# Shaping a nanobody against a bacterial toxin

A histidine in a loop of a bacterial toxin offers its ring to three backbone positions of a nanobody, a single-domain antibody. That toxin is our target, and the nanobody is the binder we modify. All structures and judgments of binding here come from computation, not experiment.

Target sequence: MKPFRWSPEKNEIVKAERGMSFERIVVSIEAGGLLDILAHSNQAKYPGQRVLVVACDSYVYLVPFVEEEDYFFLKTVIPSRKATRDYLDQGETDAEK

Starting nanobody: EVQLVESGGGLVQAGDSLRLSCTASGRSVDDLTVAWFRQAPGKEREFVSVILARFGLIDYADSVRGRFSISADSAKNTVYLQMNSLKPEDTAVYYCAVNDTYIDLGDQSASVYDHWGQGTQVTVSS

In silico complex, binder last:
Amino acid sequence: MKPFRWSPEKNEIVKAERGMSFERIVVSIEAGGLLDILAHSNQAKYPGQRVLVVACDSYVYLVPFVEEEDYFFLKTVIPSRKATRDYLDQGETDAEK
Amino acid sequence: EVQLVESGGGLVQAGDSLRLSCTASGRSVDDLTVAWFRQAPGKEREFVSVILARFGLIDYADSVRGRFSISADSAKNTVYLQMNSLKPEDTAVYYCAVNDTYIDLGDQSASVYDHWGQGTQVTVSS
Repeated sequence: MKPFRWSPEKNEIVKAERGMSFERIVVSIEAGGLLDILAHSNQAKYPGQRVLVVACDSYVYLVPFVEEEDYFFLKTVIPSRKATRDYLDQGETDAEK
Repeated sequence: EVQLVESGGGLVQAGDSLRLSCTASGRSVDDLTVAWFRQAPGKEREFVSVILARFGLIDYADSVRGRFSISADSAKNTVYLQMNSLKPEDTAVYYCAVNDTYIDLGDQSASVYDHWGQGTQVTVSS
């Protein structure tokens, strides 16, 4: 598998705003937490853009990425109550943030 | 500064279809979380659907899943809500709302959206 890369500045935003980091996402993937990979429906505008569906700590995160020749570039981390419900089972309610 | 204009509302019969439009100015819809909410008389605003167009990510309220579809046209800076198989209980003012960052897609609270349109009335008669 190609290595993962990201913006250090974006990683600080993800940590501060969402309590998650790209490092934690990669560790979860390596531990078998990758549940799915979604393709962007508009490949003409966003060629090669896909979304990792990653389980971490009983919650699901959507991680948009672009495949480059030598690495996958992770763009951001989006927590998803919908994906948590759809991939990990029913009805967990998160506190509003 | 983002501004939103909804259009496409009207009076229709149960079972009909209607397409709502939300045209943004000041920001690209690709860089926003764009949602539709609706408000029936005497009720609180209710989440309908959300799109993060840049990432191809979409969600729906359970009450409309399978009947409504949300899409974006970046060239027109517009988000659409296609509403099929309309029911009288879909009668409401429909609002377009945005957050200028990316939020949890399943967060259905109106309080997380910073900018709202003026709304467009949809009335579905029996």

Numbering runs sequentially along each chain, without an antibody numbering scheme. The target's histidine, His40, hydrogen-bonds to the backbone of Ala53, Arg54 and Gly56 in CDR2, the nanobody's second binding loop. CDR1 and CDR3 also reach the target. Each candidate alters the nanobody alone and is compared with the incumbent, the best design so far, which it replaces only by improving on it.

## Candidate 1

Aspartate in place of Arg54 (CDR2), with serine in place of Gly106 (CDR3), is predicted to diminish binding. Arg54 lies against the target's Tyr46, while Gly106 only grazes its Arg81 and Lys82. The candidate has no dependable pose, but short, acidic aspartate plausibly covers an aromatic ring less well than arginine.

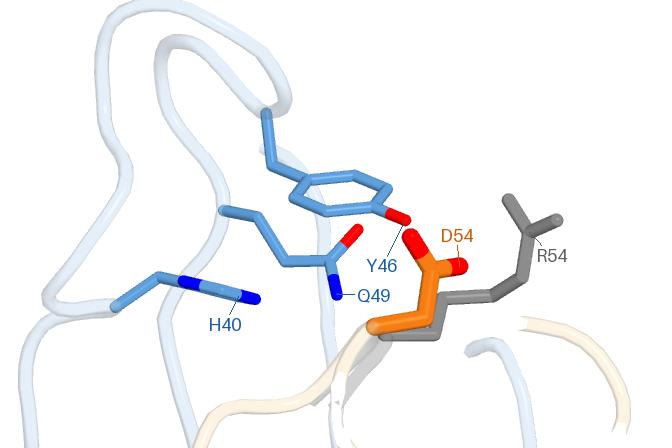
Aspartate at 54, overlaid on the earlier pose near His40, Tyr46 and Gln49, with the old side chain gray, the new orange and target residues blue. Here and below, any dashes link polar atoms that lie close in one sampled model; some don't hold up in repeat predictions, and the text doesn't count them.

## Candidate 2

Methionine in place of Arg54 and serine in place of Tyr102 (CDR3) give a poorer predicted binder. No reliable pose emerges. Methionine keeps much of arginine's length without its charge, which may matter beside the target's Tyr46, though the loss of Tyr102, which skims the target's Arg18, could also contribute.

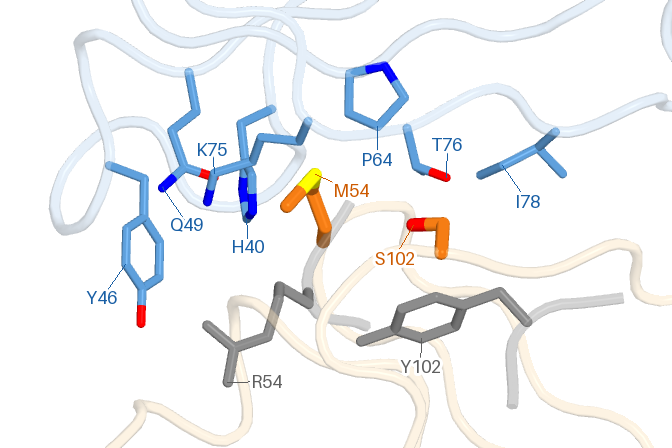
Methionine at 54 and serine at 102, with target residues including His40, Tyr46 and Ile78.

## Candidate 3

With asparagine in place of Phe55 (CDR2) and alanine in place of Ser109 (CDR3), predicted binding diminishes sharply. Phe55 rests on the target's Pro64, Thr76 and Ile78, whereas Ser109 has no lasting contact. The new pose is uncertain, but a small amide seems ill suited to this largely nonpolar patch.

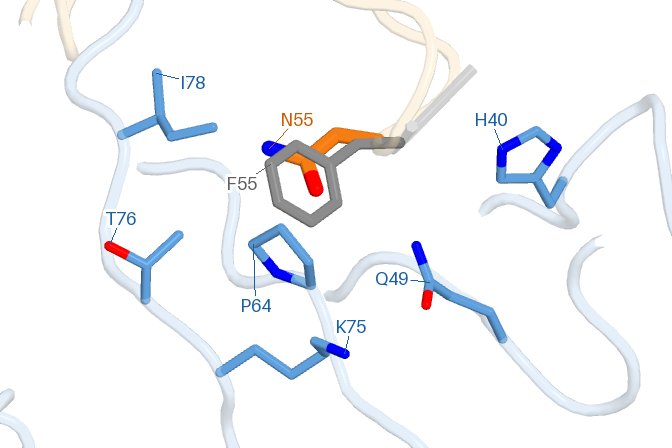
Asparagine at 55, overlaid on the earlier pose near the target's Pro64, Thr76 and Ile78.

## Candidate 4

This candidate has isoleucine in place of Phe55 and glutamate in place of Asp104 (CDR3), and is a poorer predicted binder. Asp104 hydrogen-bonds to the target's Tyr59 and Arg81 backbone. Glutamate may overreach those partners, and isoleucine lacks phenylalanine's broad face. Neither idea can be checked without a trustworthy pose.

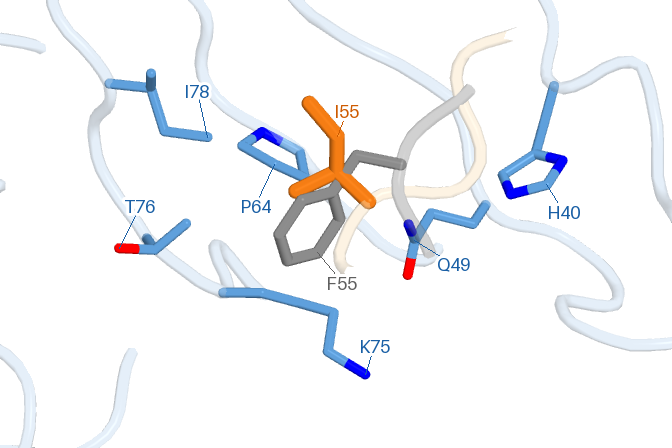
Isoleucine at 55 with the target's Pro64, Thr76 and Ile78.

## Candidate 5

Three CDR3 changes, phenylalanine in place of Leu105, alanine in place of Gly106 and phenylalanine in place of Ser111, are predicted to diminish binding. Leu105 brushes the target's Leu62, Pro79 and Ser80, Gly106 makes only glancing contact, and Ser111 makes none consistently. Added bulk may crowd the loop, although the pose is unresolved.

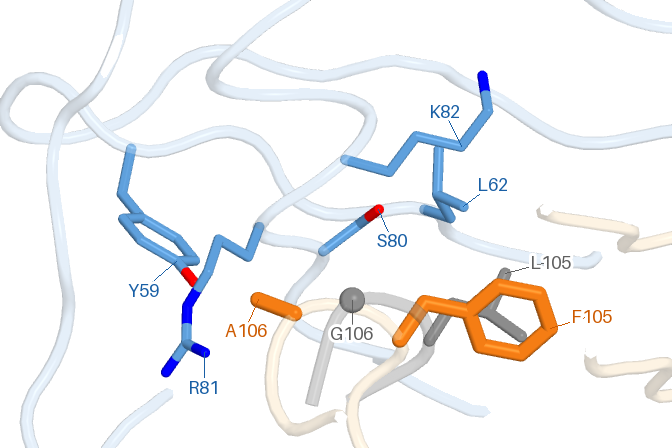
Phenylalanine at 105 and alanine at 106, overlaid on the earlier pose near the target's Leu62, Ser80 and Lys82.

## Candidate 6

Lysine in place of Arg54, arginine in place of Thr101 and valine in place of Ile103 are together predicted to boost binding. Lys54 preserves the positive charge and the contacts with the target's His40 and Tyr46, and its backbone gains a hydrogen bond to the target's Gln49. The two CDR3 changes add no steady contact, so the new bond is a plausible but unproven cause. This candidate becomes the incumbent.

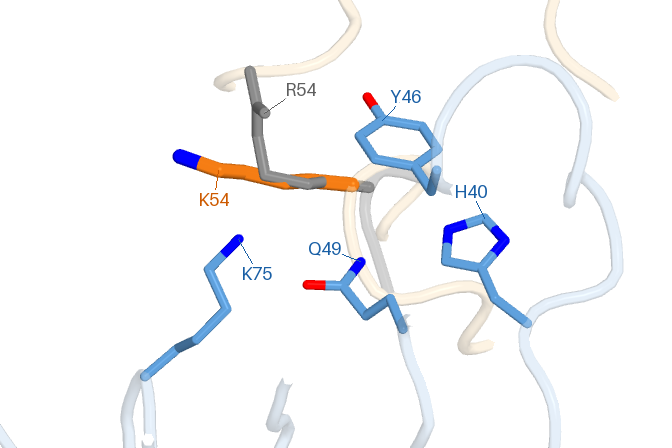
Lysine at 54 with the target's His40, Tyr46 and Gln49.

## Candidate 7

Valine in place of Leu57 (CDR2), histidine in place of Asp104 and tyrosine in place of Leu105 make a much poorer predicted binder. In the incumbent, Leu57 meets the target's Val51 and Leu62, while positions 104 and 105 bond along its Pro79–Arg81 loop. No convincing pose is found. Valine may fall short, and two rings may fit badly against that loop.

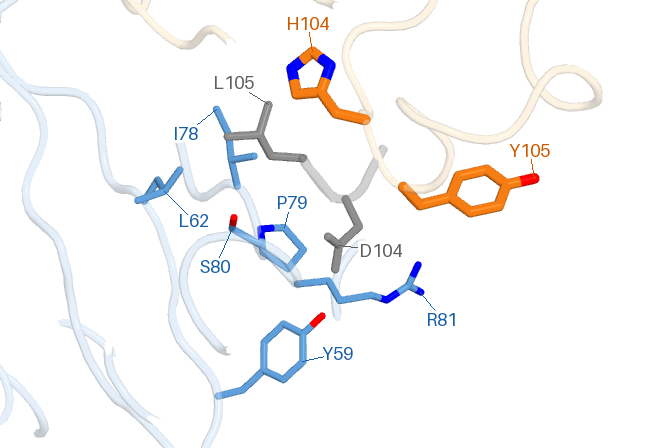
Histidine at 104 and tyrosine at 105, overlaid on the earlier pose near the target's Tyr59, Pro79 and Arg81.

## Candidate 8

Aspartate in place of Ile58 (CDR2), glutamate in place of Leu105 and leucine in place of Gly106 leave predicted binding about level. The pose shifts. Asp58 forms a salt bridge with the target's Lys82, Glu105 pairs with its Arg18, and Leu106 meets its Ile78. However, Glu105 approaches the target's like-charged Glu17, and Asp104 trades its hydrogen bonds for a salt bridge to the target's Lys10. Gains and losses appear to cancel, and the incumbent stays.

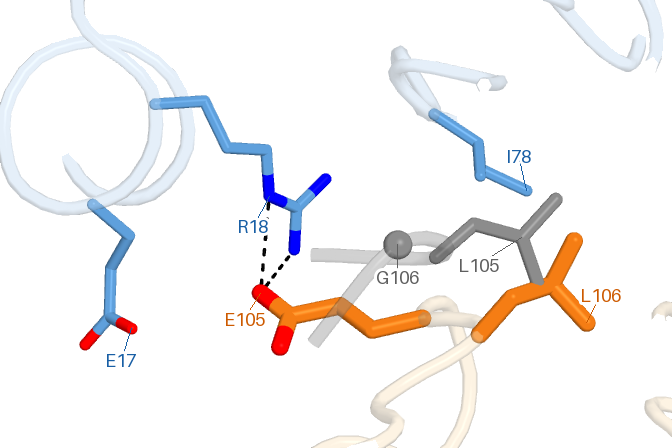
Glutamate at 105 and leucine at 106 near the target's Glu17, Arg18 and Ile78, with the old binder overlaid on the new pose.

## Candidate 9

Serine in place of Thr33 (CDR1) and isoleucine in place of Leu52 (CDR2) yield a better predicted binder. Leu52 only grazes the target's Ile78, but Ile52 sits firmly against it, perhaps because it branches nearer the backbone. Position 33 has no steady contact either way. Both changes are carried forward.

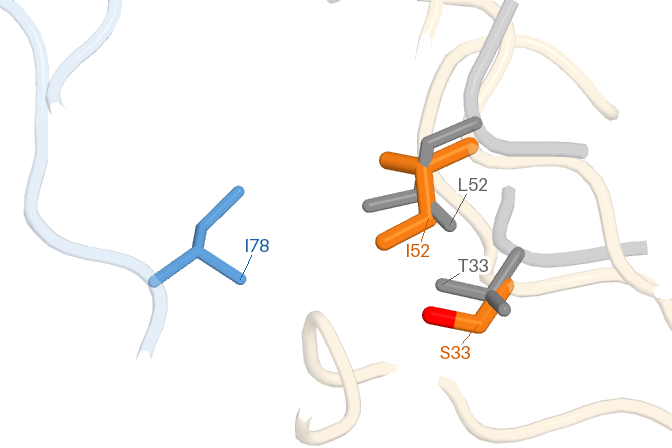
Isoleucine at 52 and serine at 33, with the target's Ile78.

## Candidate 10

Leucine in place of Asp104, with proline in place of Gly106, is predicted to diminish binding greatly. Leucine cannot make aspartate's hydrogen bonds to the target's Tyr59 and Arg81, and proline restricts a previously flexible backbone. Either might explain why the candidate finds no settled pose.

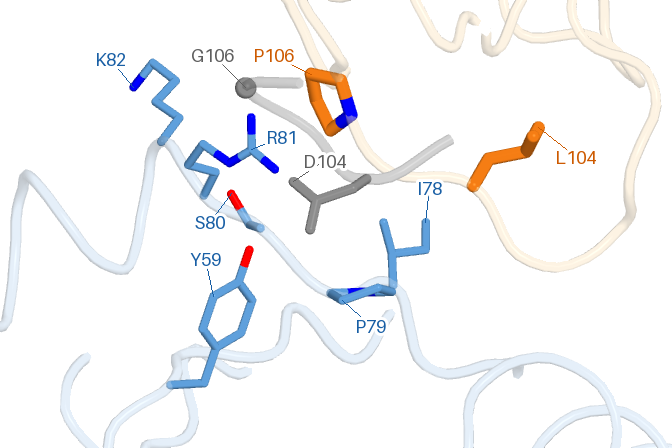
Leucine at 104 and proline at 106, overlaid on the earlier pose near the target's Tyr59, Arg81 and Lys82.

## Candidate 11

Putting leucine in place of both Ile52 and Lys54 produces a far poorer predicted binder. Position 52 again only skims the target's Ile78. Leu54 keeps the backbone bonds to the target's His40 and Gln49 and lies against its Tyr46. Looser packing at 52 and lost charge at 54 are possible causes, but the contacts hardly explain so large a drop.

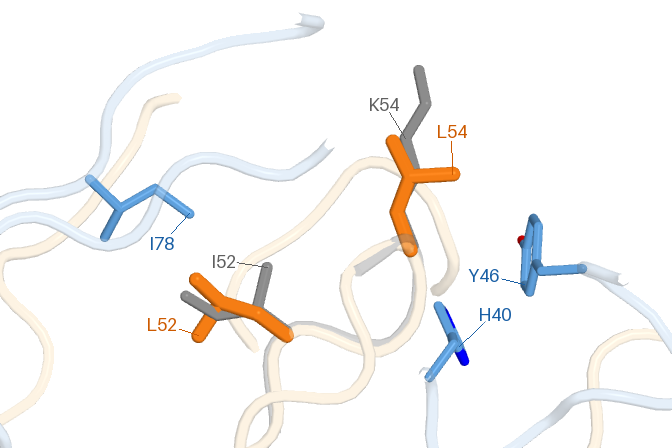
Leucines at 52 and 54 with the target's His40, Tyr46 and Ile78.

## Candidate 12

Predicted binding diminishes steeply with asparagine in place of Asp104 and glutamine in place of Leu105. By now Leu105 nestles against the target's Leu62, Ser80 and Lys82, with several backbone bonds to that stretch of loop. The new pose is unreliable. Glutamine may be too polar here, and asparagine keeps aspartate's shape but loses its charge beside the target's Arg81.

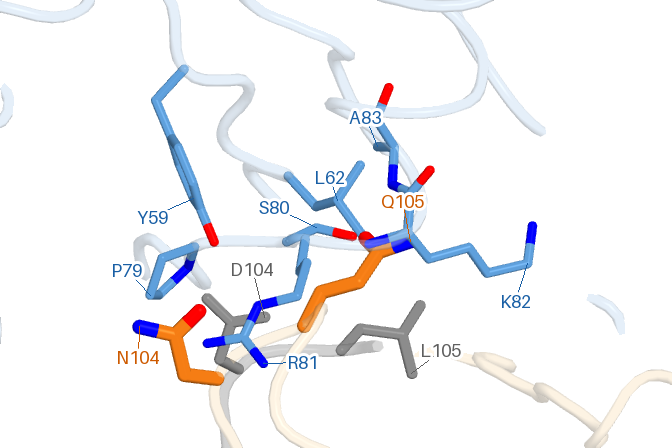
Asparagine at 104 and glutamine at 105, overlaid on the earlier pose near the target's Tyr59, Leu62 and Arg81.

## Candidate 13

Serine in place of Asn99 (CDR3) and isoleucine in place of Leu105 are predicted to boost binding. Ile105 retains the backbone bonds and the packing against the target's Leu62 and Lys82, while Phe55 gains contact with the target's Gln49. Position 99 has no steady contact before or after. A subtle improvement in fit may be responsible, and this candidate takes over as incumbent.

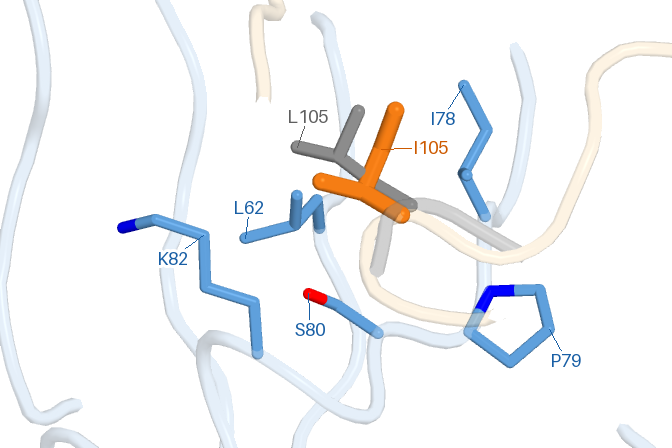
Isoleucine at 105 with the target's Leu62, Pro79 and Lys82.

## Candidate 14

With alanine in place of Ile58 and glutamate in place of Gln108 (CDR3), predicted binding is essentially unchanged. Only a faint contact between Ile58 and the target's Lys82 disappears, and position 108 remains unengaged. Both positions seem peripheral, and neither change is kept.

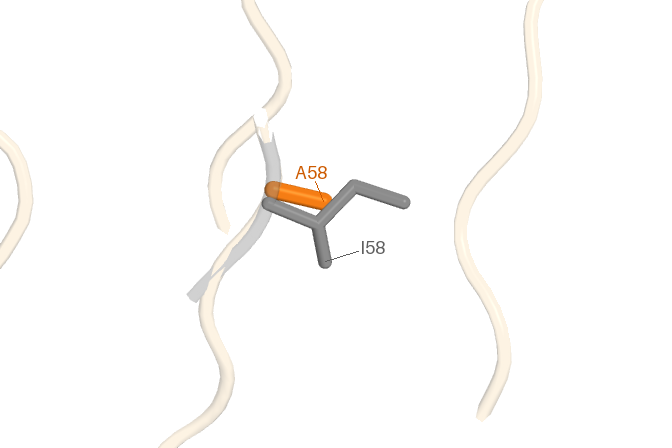
Alanine at 58, with no target residue close enough to draw.

## Candidate 15

Glutamine in place of Asp104 and serine in place of Gly106 give a much poorer predicted binder. The nanobody adopts a different pose, with Gln104 against the target's Leu38 and Ser106 hydrogen-bonded to its Asp36. These contacts apparently fail to replace Asp104's bonds to the target's Tyr59 and Arg81.

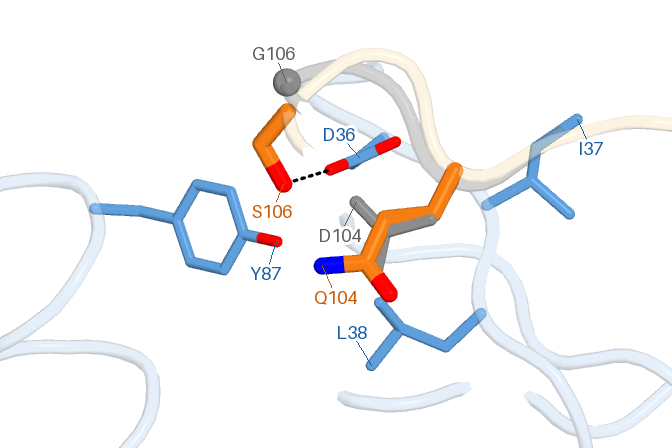
Glutamine at 104 and serine at 106 near the target's Asp36 and Leu38, with the old binder overlaid on the new pose.

## Candidate 16

Threonine in place of Phe55, together with tryptophan in place of Asp104, is predicted to diminish binding severely. The pose is indeterminate. Threonine is probably too small to span Phe55's patch on the target, while tryptophan brings a bulky ring where a compact acid makes hydrogen bonds.

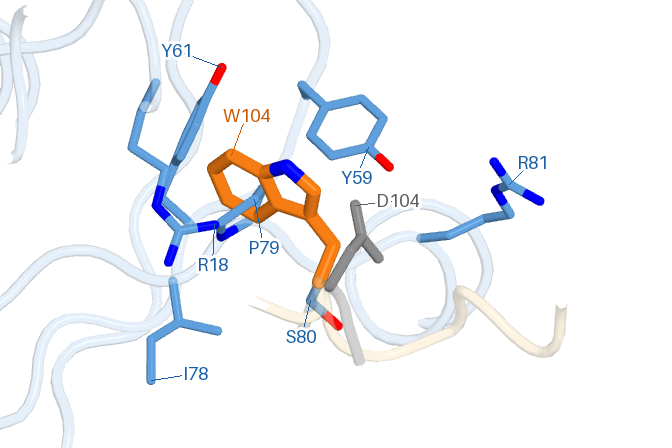
Tryptophan at 104, overlaid on the earlier pose near the target's Tyr59, Pro79 and Arg81.

## Candidate 17

Here arginine in place of Lys54, phenylalanine in place of Leu57 and tyrosine in place of Gly106 make a far poorer predicted binder. No firm pose results. Arginine is accommodated in the starting design, so suspicion falls more on the rings, which may crowd the target's Leu62 (beside 57) or Arg81 and Lys82 (beside 106).

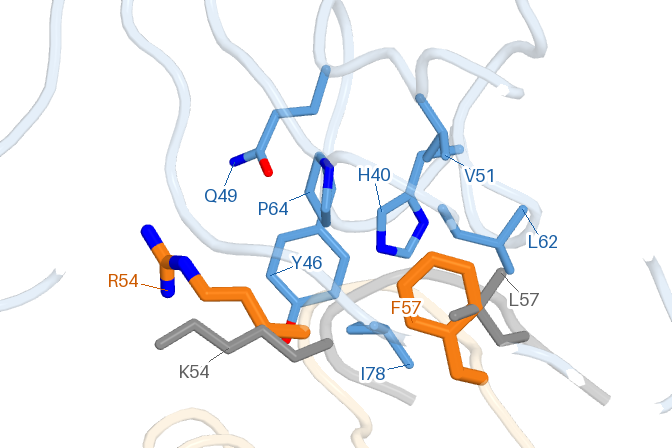
Arginine at 54 and phenylalanine at 57 with the target's His40, Tyr46 and Leu62.

## Candidate 18

Methionine in place of Phe55, glutamine in place of Tyr102 and glutamate in place of Asp104 are predicted to diminish binding substantially. Phe55 and Tyr102 both rest on the target's Ile78 in the incumbent, so this candidate removes two rings there while lengthening the acid at 104. With no credible pose, their contributions cannot be separated.

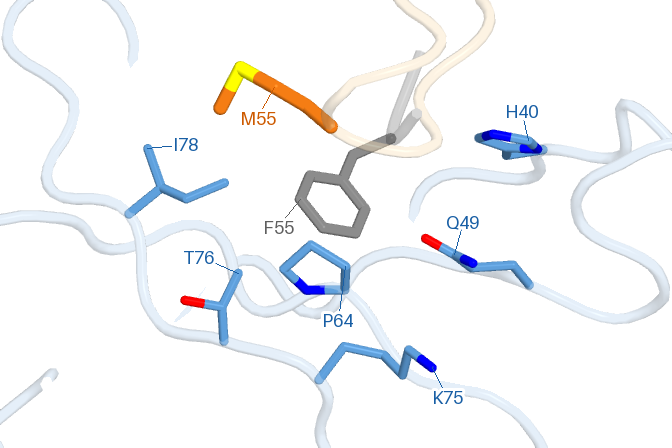
Methionine at 55 with the target's Pro64, Thr76 and Ile78.

## What the target asks of a binder

Candidate 13 is the best design, a far better predicted binder than the start, though its modelled interface is only moderately confident. It carries Ser33, Ile52, Lys54, Ser99, Arg101, Val103 and Ile105.

Final nanobody: EVQLVESGGGLVQAGDSLRLSCTASGRSVDDLSVAWFRQAPGKEREFVSVIIAKFGLIDYADSVRGRFSISADSAKNTVYLQMNSLKPEDTAVYYCAVSDRYVDIGDQSASVYDHWGQGTQVTVSS

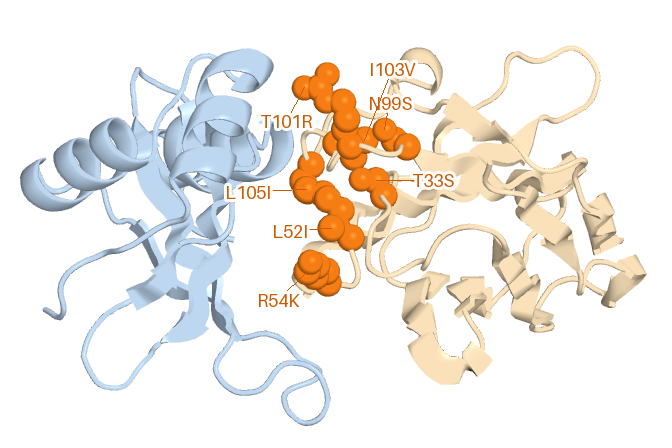
The final complex, with the target pale blue, the nanobody pale orange and the changed side chains as orange spheres.

Because changes always come in groups, lessons about single positions are inferences. In CDR2, the predictions favor a backbone that bonds to the target's His40, a long basic residue at 54 beside its Tyr46, and phenylalanine at 55 across its Pro64, Thr76 and Ile78. Isoleucine at 52 and leucine at 57 suit the neighboring nonpolar surface.

In CDR3, they favor aspartate at 104 for the target's Tyr59 and Arg81, a branched aliphatic residue at 105 against its Leu62 and Lys82, and glycine at 106. In the final model, Tyr102 also rests on the target's Ile78 and Arg101 pairs with its Glu17. The nanobody's Asp30, never varied, engages the target's Lys45 and Tyr46.

The predictions argue against removing the positive charge at 54, adding rings at 57, 105 or 106, and above all replacing Phe55 or Asp104: every candidate that alters either is a poorer predicted binder, even when the substitute is chemically similar.